Mutating a minibinder against a Lactococcus iron chaperone

The target was an iron chaperone from Lactococcus, or possibly one domain of it: MTAEDYYATLDSSQDPHVLALRKLIMENAQVEELIAWSMPTFKLKATGKNFLSIKATKKFVSLYIFQDKGGDSVQQEIIFDTFKDYAPSTGGGGQMITVRFDYKKNLPEQLLKDFIQFQVKAVTEK

The starting design was a helical minibinder of 74 residues: SIDELMDLLSEEVEKMTLEEVREMFEEVDELWDELEKEGEDAISEEAFDFIDEFLDDAVQYLIVEIRNREAEQQ

Co-folded model of the target and the binder:
Amino acid sequence: MTAEDYYATLDSSQDPHVLALRKLIMENAQVEELIAWSMPTFKLKATGKNFLSIKATKKFVSLYIFQDKGGDSVQQEIIFDTFKDYAPSTGGGGQMITVRFDYKKNLPEQLLKDFIQFQVKAVTEK
Amino acid sequence: SIDELMDLLSEEVEKMTLEEVREMFEEVDELWDELEKEGEDAISEEAFDFIDEFLDDAVQYLIVEIRNREAEQQ
């Protein structure tokens, strides 16, 4: 399955949010897009490591945020505060944080743009 | 609660080999896809939302676990 095959499976209720999120990622980070774990996954070109993944459900699209160094607690607090209205959670002990965007609500495009730029710096700077 | 279910999941995964964890990920992903296709018609809206959120967290956990174990095999 290619990334384009994945996006071709979306219905009209999902398309506006999922494709906008994809576009925001591609426009605000230098990434390679591929399929990993049956979902679009973006590797940051500067590190060669997973940066973000998109999971489209029937009711919402999830953004999976990778944190490679075992879950920086300060960065996790920043992400949870940034996306406090978007159901943030961590199933991966801080190594991956999920935020969720309900299709019935507007996608917060400026917030996402600012976050992606911030996260690129957080992952690439020591 | 989801936290209790995640604790149970982690206890089971600790007993598994990497290949068993990969297989569990595929099973969880398939179950989630089936839930999404059937929608709320199969169960109450409240039950659907709860299971949907749990499976999202479970997928995250399994991805991280697989990545960590693969790094250890390097």

Its second and third helices lay across the target's strands and adjoining loops. Binder Phe25, Ile63 and Arg67 gathered around target Trp37, while Gln60 and Val64 rested on target Met96. Acidic binder side chains paired with target Lys59 and Arg100.

All structures and changes in binding here came from computation, not experiment. Each step mutated the running best and was compared with it. Residues belong to the binder unless marked as the target's.

1. Glu34→Phe, Glu36→Asp and Asp57→Glu left computed binding about level. Position 34 made no lasting target contact, and Asp36 kept the glutamate's contacts with target Thr57 and Lys58. Glu57 lost the aspartate's links to target Ser89 and Arg100, suggesting these were dispensable. The starting design stayed.

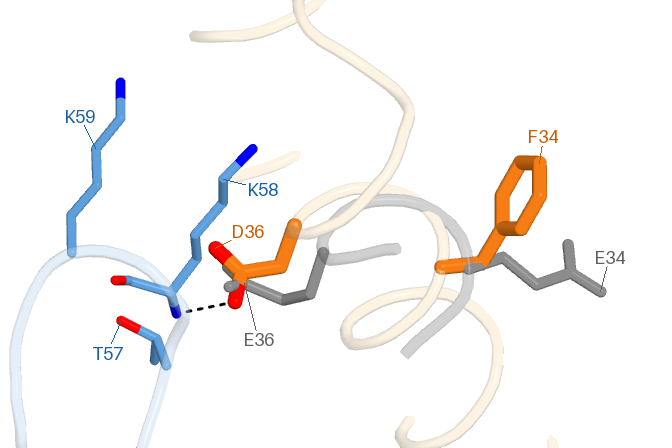
Glu36→Asp and Glu34→Phe with target Thr57, Lys58 and Lys59, showing old side chains in gray, new ones in orange and target residues in blue. In every panel, a dashed line is a polar contact in that particular model; some don't hold up in repeat predictions, and the text doesn't count them.

2. Asp52→Ser ranked better and became the running best. The aspartate had lain against target Phe60, whereas serine made no steady contact. Removing a charge pressed against an aromatic ring may have helped, as may Arg67's new hydrogen bonds to target Gln95 and the Gln67 backbone.

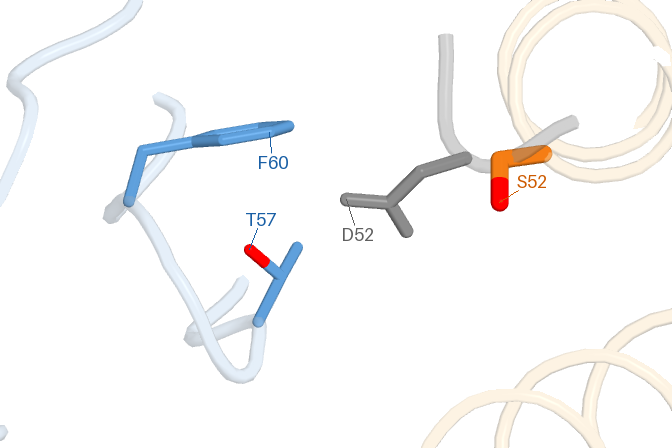
Asp52→Ser with target Thr57 and Phe60.

3. Val59→Phe made no appreciable difference to the ranking and was not kept. Valine had touched target Tyr64, and the larger ring also reached target Met39 and Lys55. However, Ile63 lost contact with target Tyr64 and Phe66, perhaps cancelling the gain.

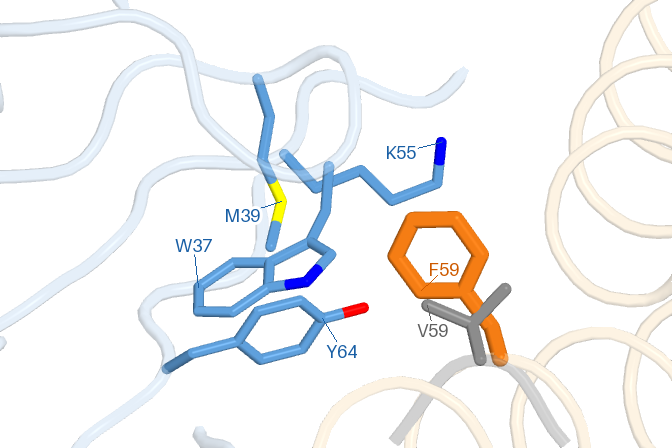
Val59→Phe with target Trp37, Met39, Lys55 and Tyr64.

4. Leu8→Ile, Glu36→Asp and Arg67→Met were predicted to strengthen binding, and all were carried forward. Position 8 stayed off the interface, and Asp36 preserved the existing contacts. Met67 gave up arginine's hydrogen bonds and nestled against target Trp37 and Phe66. A flexible nonpolar chain suits such aromatic neighbours, though its contribution was not isolated.

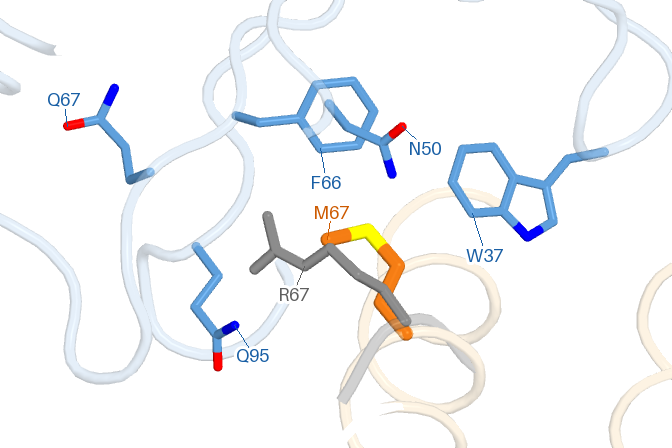
Arg67→Met with target Trp37, Asn50, Phe66, Gln67 and Gln95.

5. With Phe25→Ala, computed binding went down, so the running best stood. Phenylalanine had leaned on target Trp37, and alanine no longer reached it. The loss of nonpolar cover for that tryptophan was the likely cause.

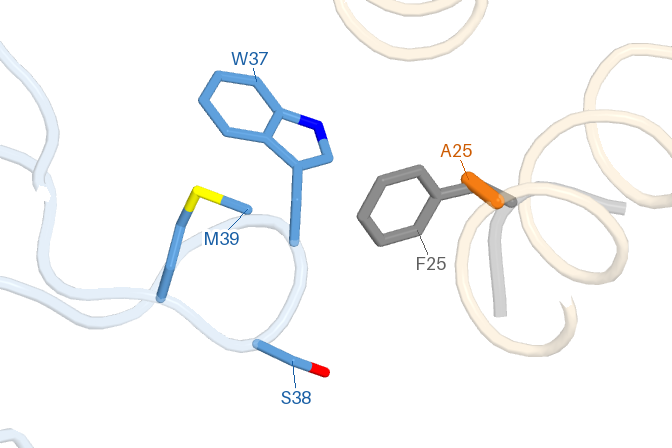
Phe25→Ala with target Trp37, Ser38 and Met39.

6. Asp36→Asn, Glu40→Asn and Val64→Ala ranked far worse and were dropped. Asn36 kept its hydrogen bond to the backbone of target Lys58 but packed less, and Asn40 lost the salt bridge to target Lys59. Ala64 only grazed the target's Gly92, Gln95 and Met96 patch that valine had covered. Lost charge and lost packing could both have mattered.

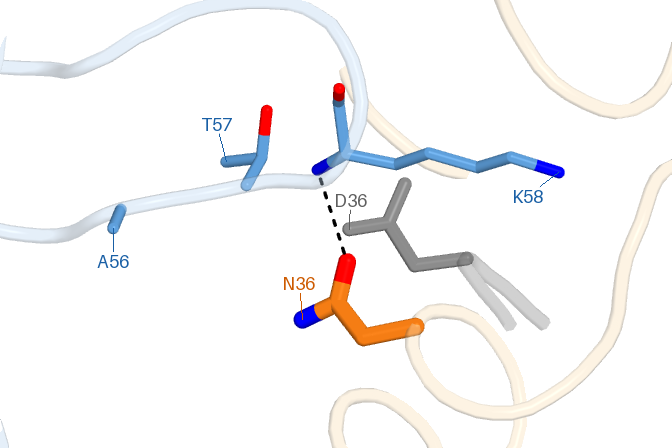
Asp36→Asn with target Ala56, Thr57 and Lys58.

7. Met67→Asn was expected to reduce affinity, and methionine stayed. The shorter, polar asparagine merely brushed target Trp37, Asn50 and Phe66. This suggested that the position needed enough reach and nonpolar surface to lie against the aromatic rings.

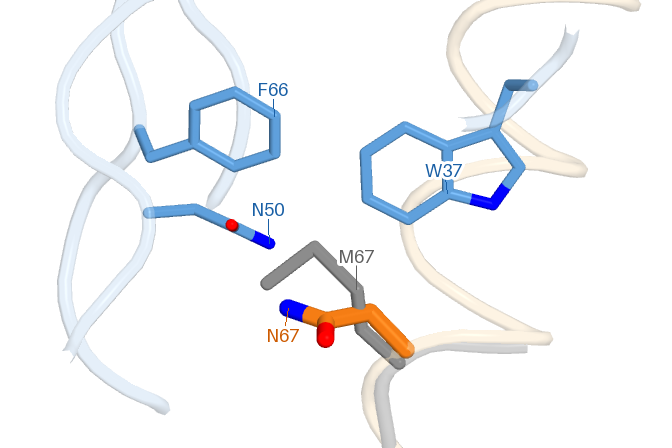
Met67→Asn with target Trp37, Asn50 and Phe66.

8. After Asp56→Ser, Gln60→Thr and Ile63→Leu, the modelled interface deteriorated sharply, and none was retained. Ser56 replaced a salt bridge to target Arg100 with a hydrogen bond. Thr60 still touched target Met96 but lost glutamine's hydrogen bond to target Thr98. Leu63 kept isoleucine's partners, making the polar losses the more visible suspects.

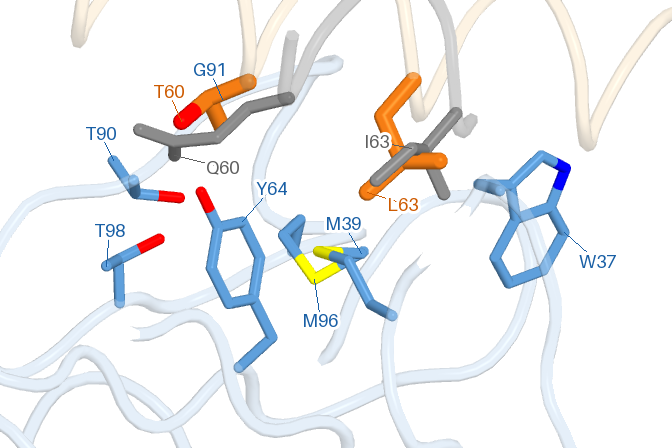
Ile63→Leu and Gln60→Thr with target Trp37, Met39, Tyr64, Thr90, Gly91, Met96 and Thr98.

9. Glu40→Val, Val59→Leu and Ile63→Thr lowered computed binding greatly and were discarded. Val40 could not form a salt bridge with target Lys59. Leu59 met target Lys55, in place of valine's faint contacts with target Met39 and Tyr64. Thr63 lost target Tyr64 and put a hydroxyl beside target Trp37 and Met96, plausibly a poor match for that nonpolar surface.

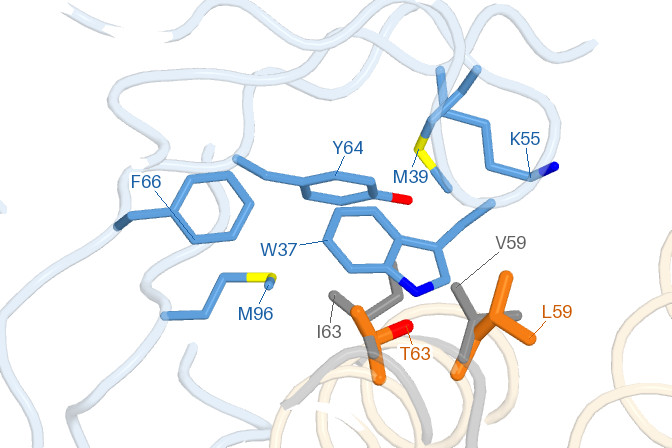
Ile63→Thr and Val59→Leu with target Trp37, Met39, Lys55, Tyr64, Phe66 and Met96.

10. Asp36→Asn, this time alone, ranked worse and was rejected. Packing against target Thr57 and Lys58 survived, as did the backbone hydrogen bond, so the contacts did not explain the drop. A negative charge was probably useful near the target's Lys58 and Lys59, even without a direct salt bridge.

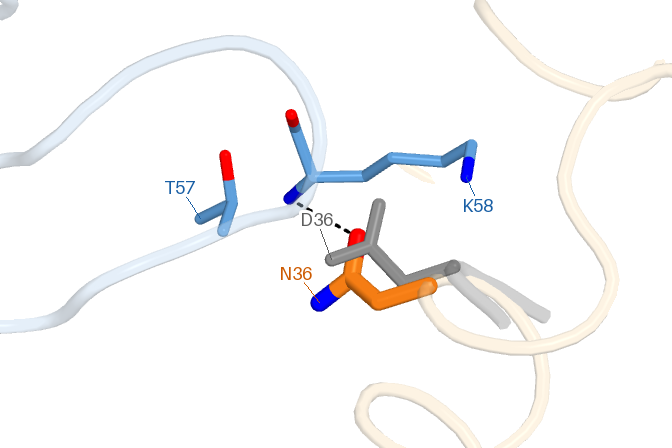
Asp36→Asn with target Thr57 and Lys58.

11. Trp32→Tyr, Ser52→Glu and Val59→Phe improved the modelled interface, giving a new running best. Tyr32 kept target Lys55 but released target Thr57. Glu52 reached target Arg100 to form a salt bridge that neither serine nor the original aspartate had made. Phe59 spread over target Met39, Lys55 and Tyr64. Since it had brought no gain alone in step 3, the benefit may have come from the other mutations or the combination.

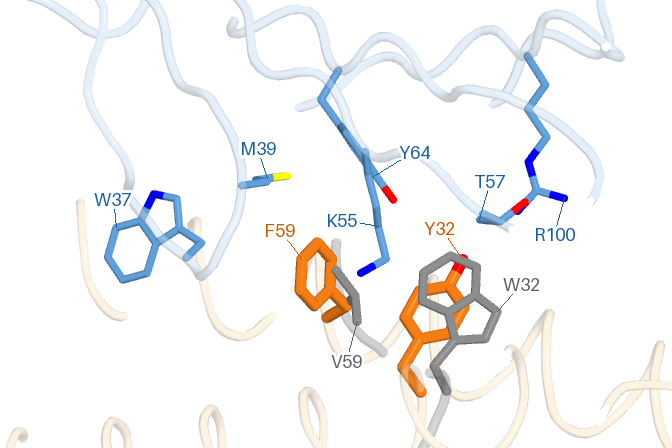
Val59→Phe and Trp32→Tyr with target Trp37, Met39, Lys55, Thr57, Tyr64 and Arg100.

12. Val64→Ala was predicted to weaken binding, so valine remained. Alanine held on to target Gln95 but lost target Gly92 and Met96. Valine's branched side chain apparently filled space that a methyl group could not.

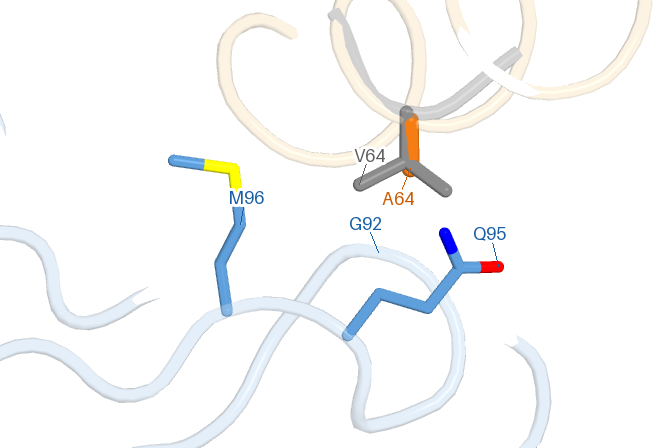
Val64→Ala with target Gly92, Gln95 and Met96.

13. Computed binding fell with Glu34→Phe, Asp36→Asn and Ala42→Ile, and the running best was unchanged. Positions 34 and 42 had no steady target contact before or after, and Asn36 kept the aspartate's contacts. The result fitted the charge effect inferred in step 10, although the other mutations could have contributed.

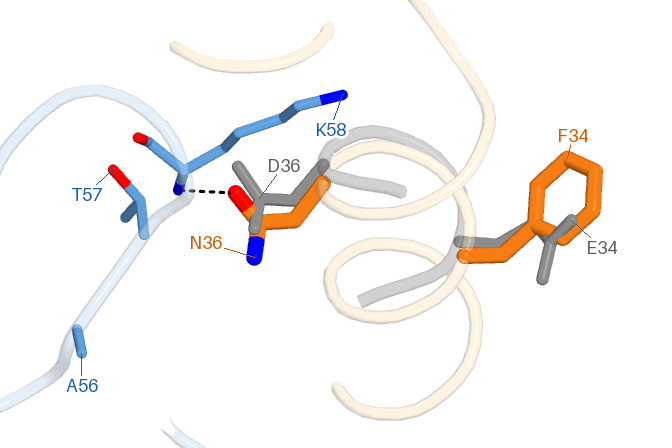
Asp36→Asn and Glu34→Phe with target Ala56, Thr57 and Lys58.

14. Asp29→Glu, Lys37→Ile and Asp56→Glu ranked much worse and were set aside. Glu29 kept the hydrogen bond to target Ser38, while Ile37 only skimmed target Lys58. Glu56 still paired with target Arg100 but lost its hydrogen bond to target Tyr64, and the Glu52 salt bridge disappeared. The longer acid may have disturbed this network despite preserving the charge.

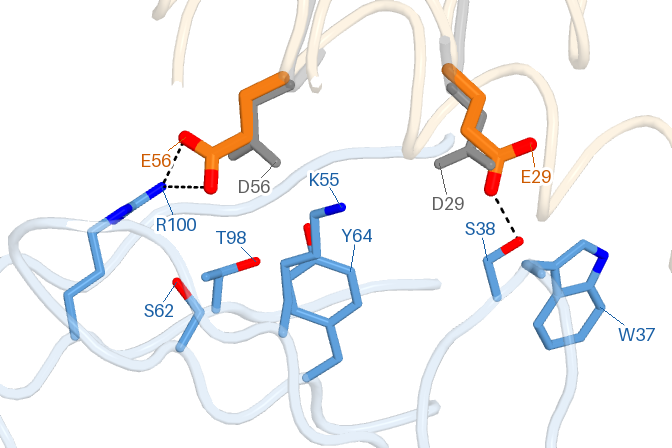
Asp56→Glu and Asp29→Glu with target Trp37, Ser38, Lys55, Ser62, Tyr64, Thr98 and Arg100.

15. Asp29→Thr, Asp56→Leu and Ile66→Phe were expected to reduce affinity substantially, and were not adopted. Thr29 lost the hydrogen bond to target Ser38, and position 66 remained marginal to target Trp37. Leu56 traded polar bonds with target Tyr64 and Arg100 for packing on target Lys55 and Phe60. Phe59 also lost target Met39 and Tyr64, so the centre of the interface seemed disrupted.

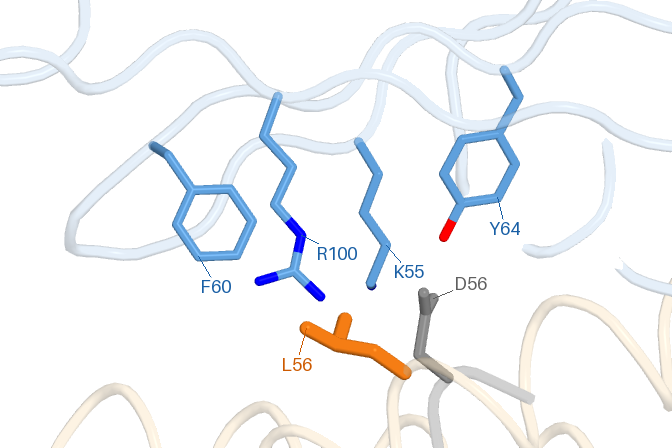
Asp56→Leu with target Lys55, Phe60, Tyr64 and Arg100.

16. Asp36→His, Glu52→Ser and Glu72→His sent computed binding far down, leaving the running best in place. His36 touched target Thr57 and Phe60 but lost the hydrogen bond to the target's Lys58 backbone. The salt bridges from position 52 to target Arg100 and from position 72 to target Lys69 vanished. Removing several acids facing a basic surface probably hurt.

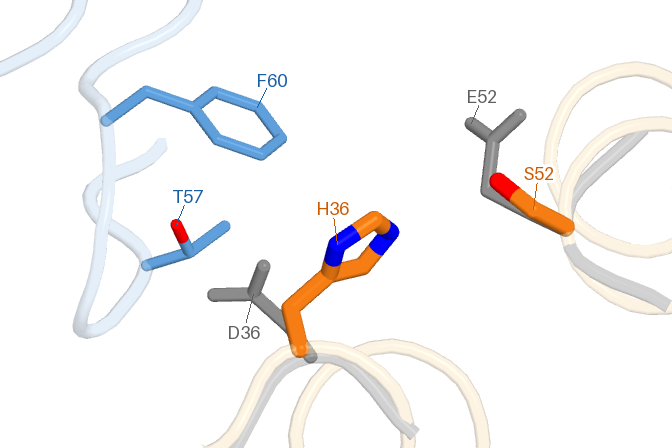
Asp36→His and Glu52→Ser with target Thr57 and Phe60, with the old binder overlaid on the new pose.

17. The modelled interface deteriorated markedly with Phe25→Leu, Glu40→Asp and Tyr61→Trp, which were not kept. Leu25 still met target Trp37, and position 61 remained at the fringe of target Gly92. Asp40 lost the salt bridge to target Lys59, perhaps being too short. The Asp29 hydrogen bond and Glu52 salt bridge also went, so no single cause stood out.

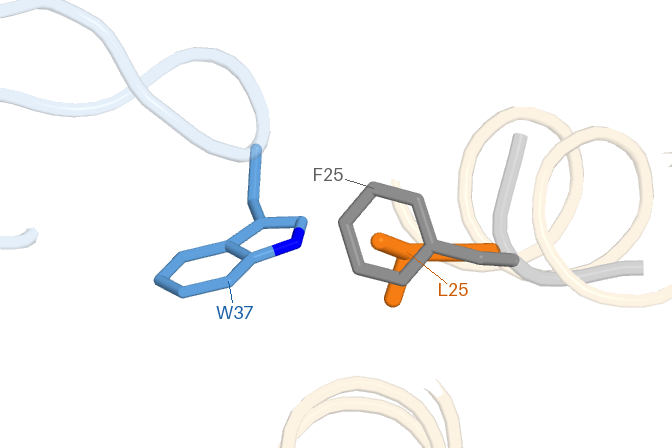
Phe25→Leu with target Trp37.

The overall best design came from step 11: SIDELMDILSEEVEKMTLEEVREMFEEVDELYDELDKEGEDAISEEAFDFIEEFLDDAFQYLIVEIMNREAEQQ

It carried Leu8→Ile, Trp32→Tyr, Glu36→Asp, Asp52→Glu, Val59→Phe and Arg67→Met. It ranked far better than the start, and its interface was predicted with confidence.

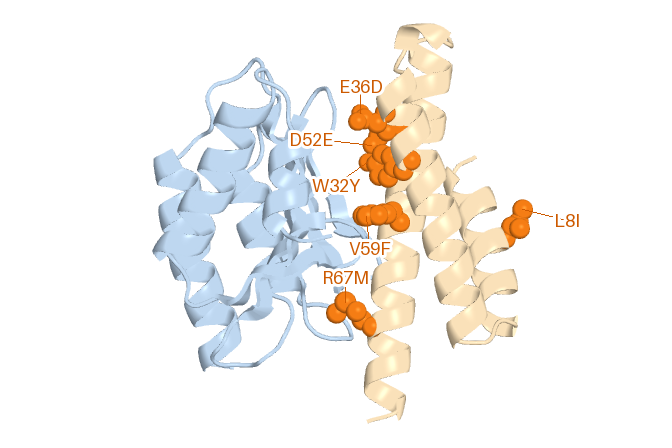
The whole final complex, with the target in pale blue, the binder in pale orange and side chains that differ from the start as orange spheres.

For this target, the predictions favored substantial nonpolar side chains over the patch formed by target Trp37, Phe66 and Met96. Single mutations supported Phe25, Val64 and Met67, while Ile63 sat among them and was changed only in combinations. Tyr32 and Phe59 covered target Lys55, without separate evidence of a benefit.

Around that patch, the predictions favored well-placed acids, most clearly at position 36 beside the target's Lys58 loop. Evidence from combined mutations also pointed to Glu40 for target Lys59, Glu52 for target Arg100, and Asp56 for target Tyr64 and Arg100, with Gln60 hydrogen-bonding to target Thr98. They argued against shrinking the nonpolar anchors, neutralizing position 36, or returning to aspartate at 52. Every combination that replaced Glu40 or Asp56 ranked far worse, even with another acid, so side-chain length appeared to matter alongside charge.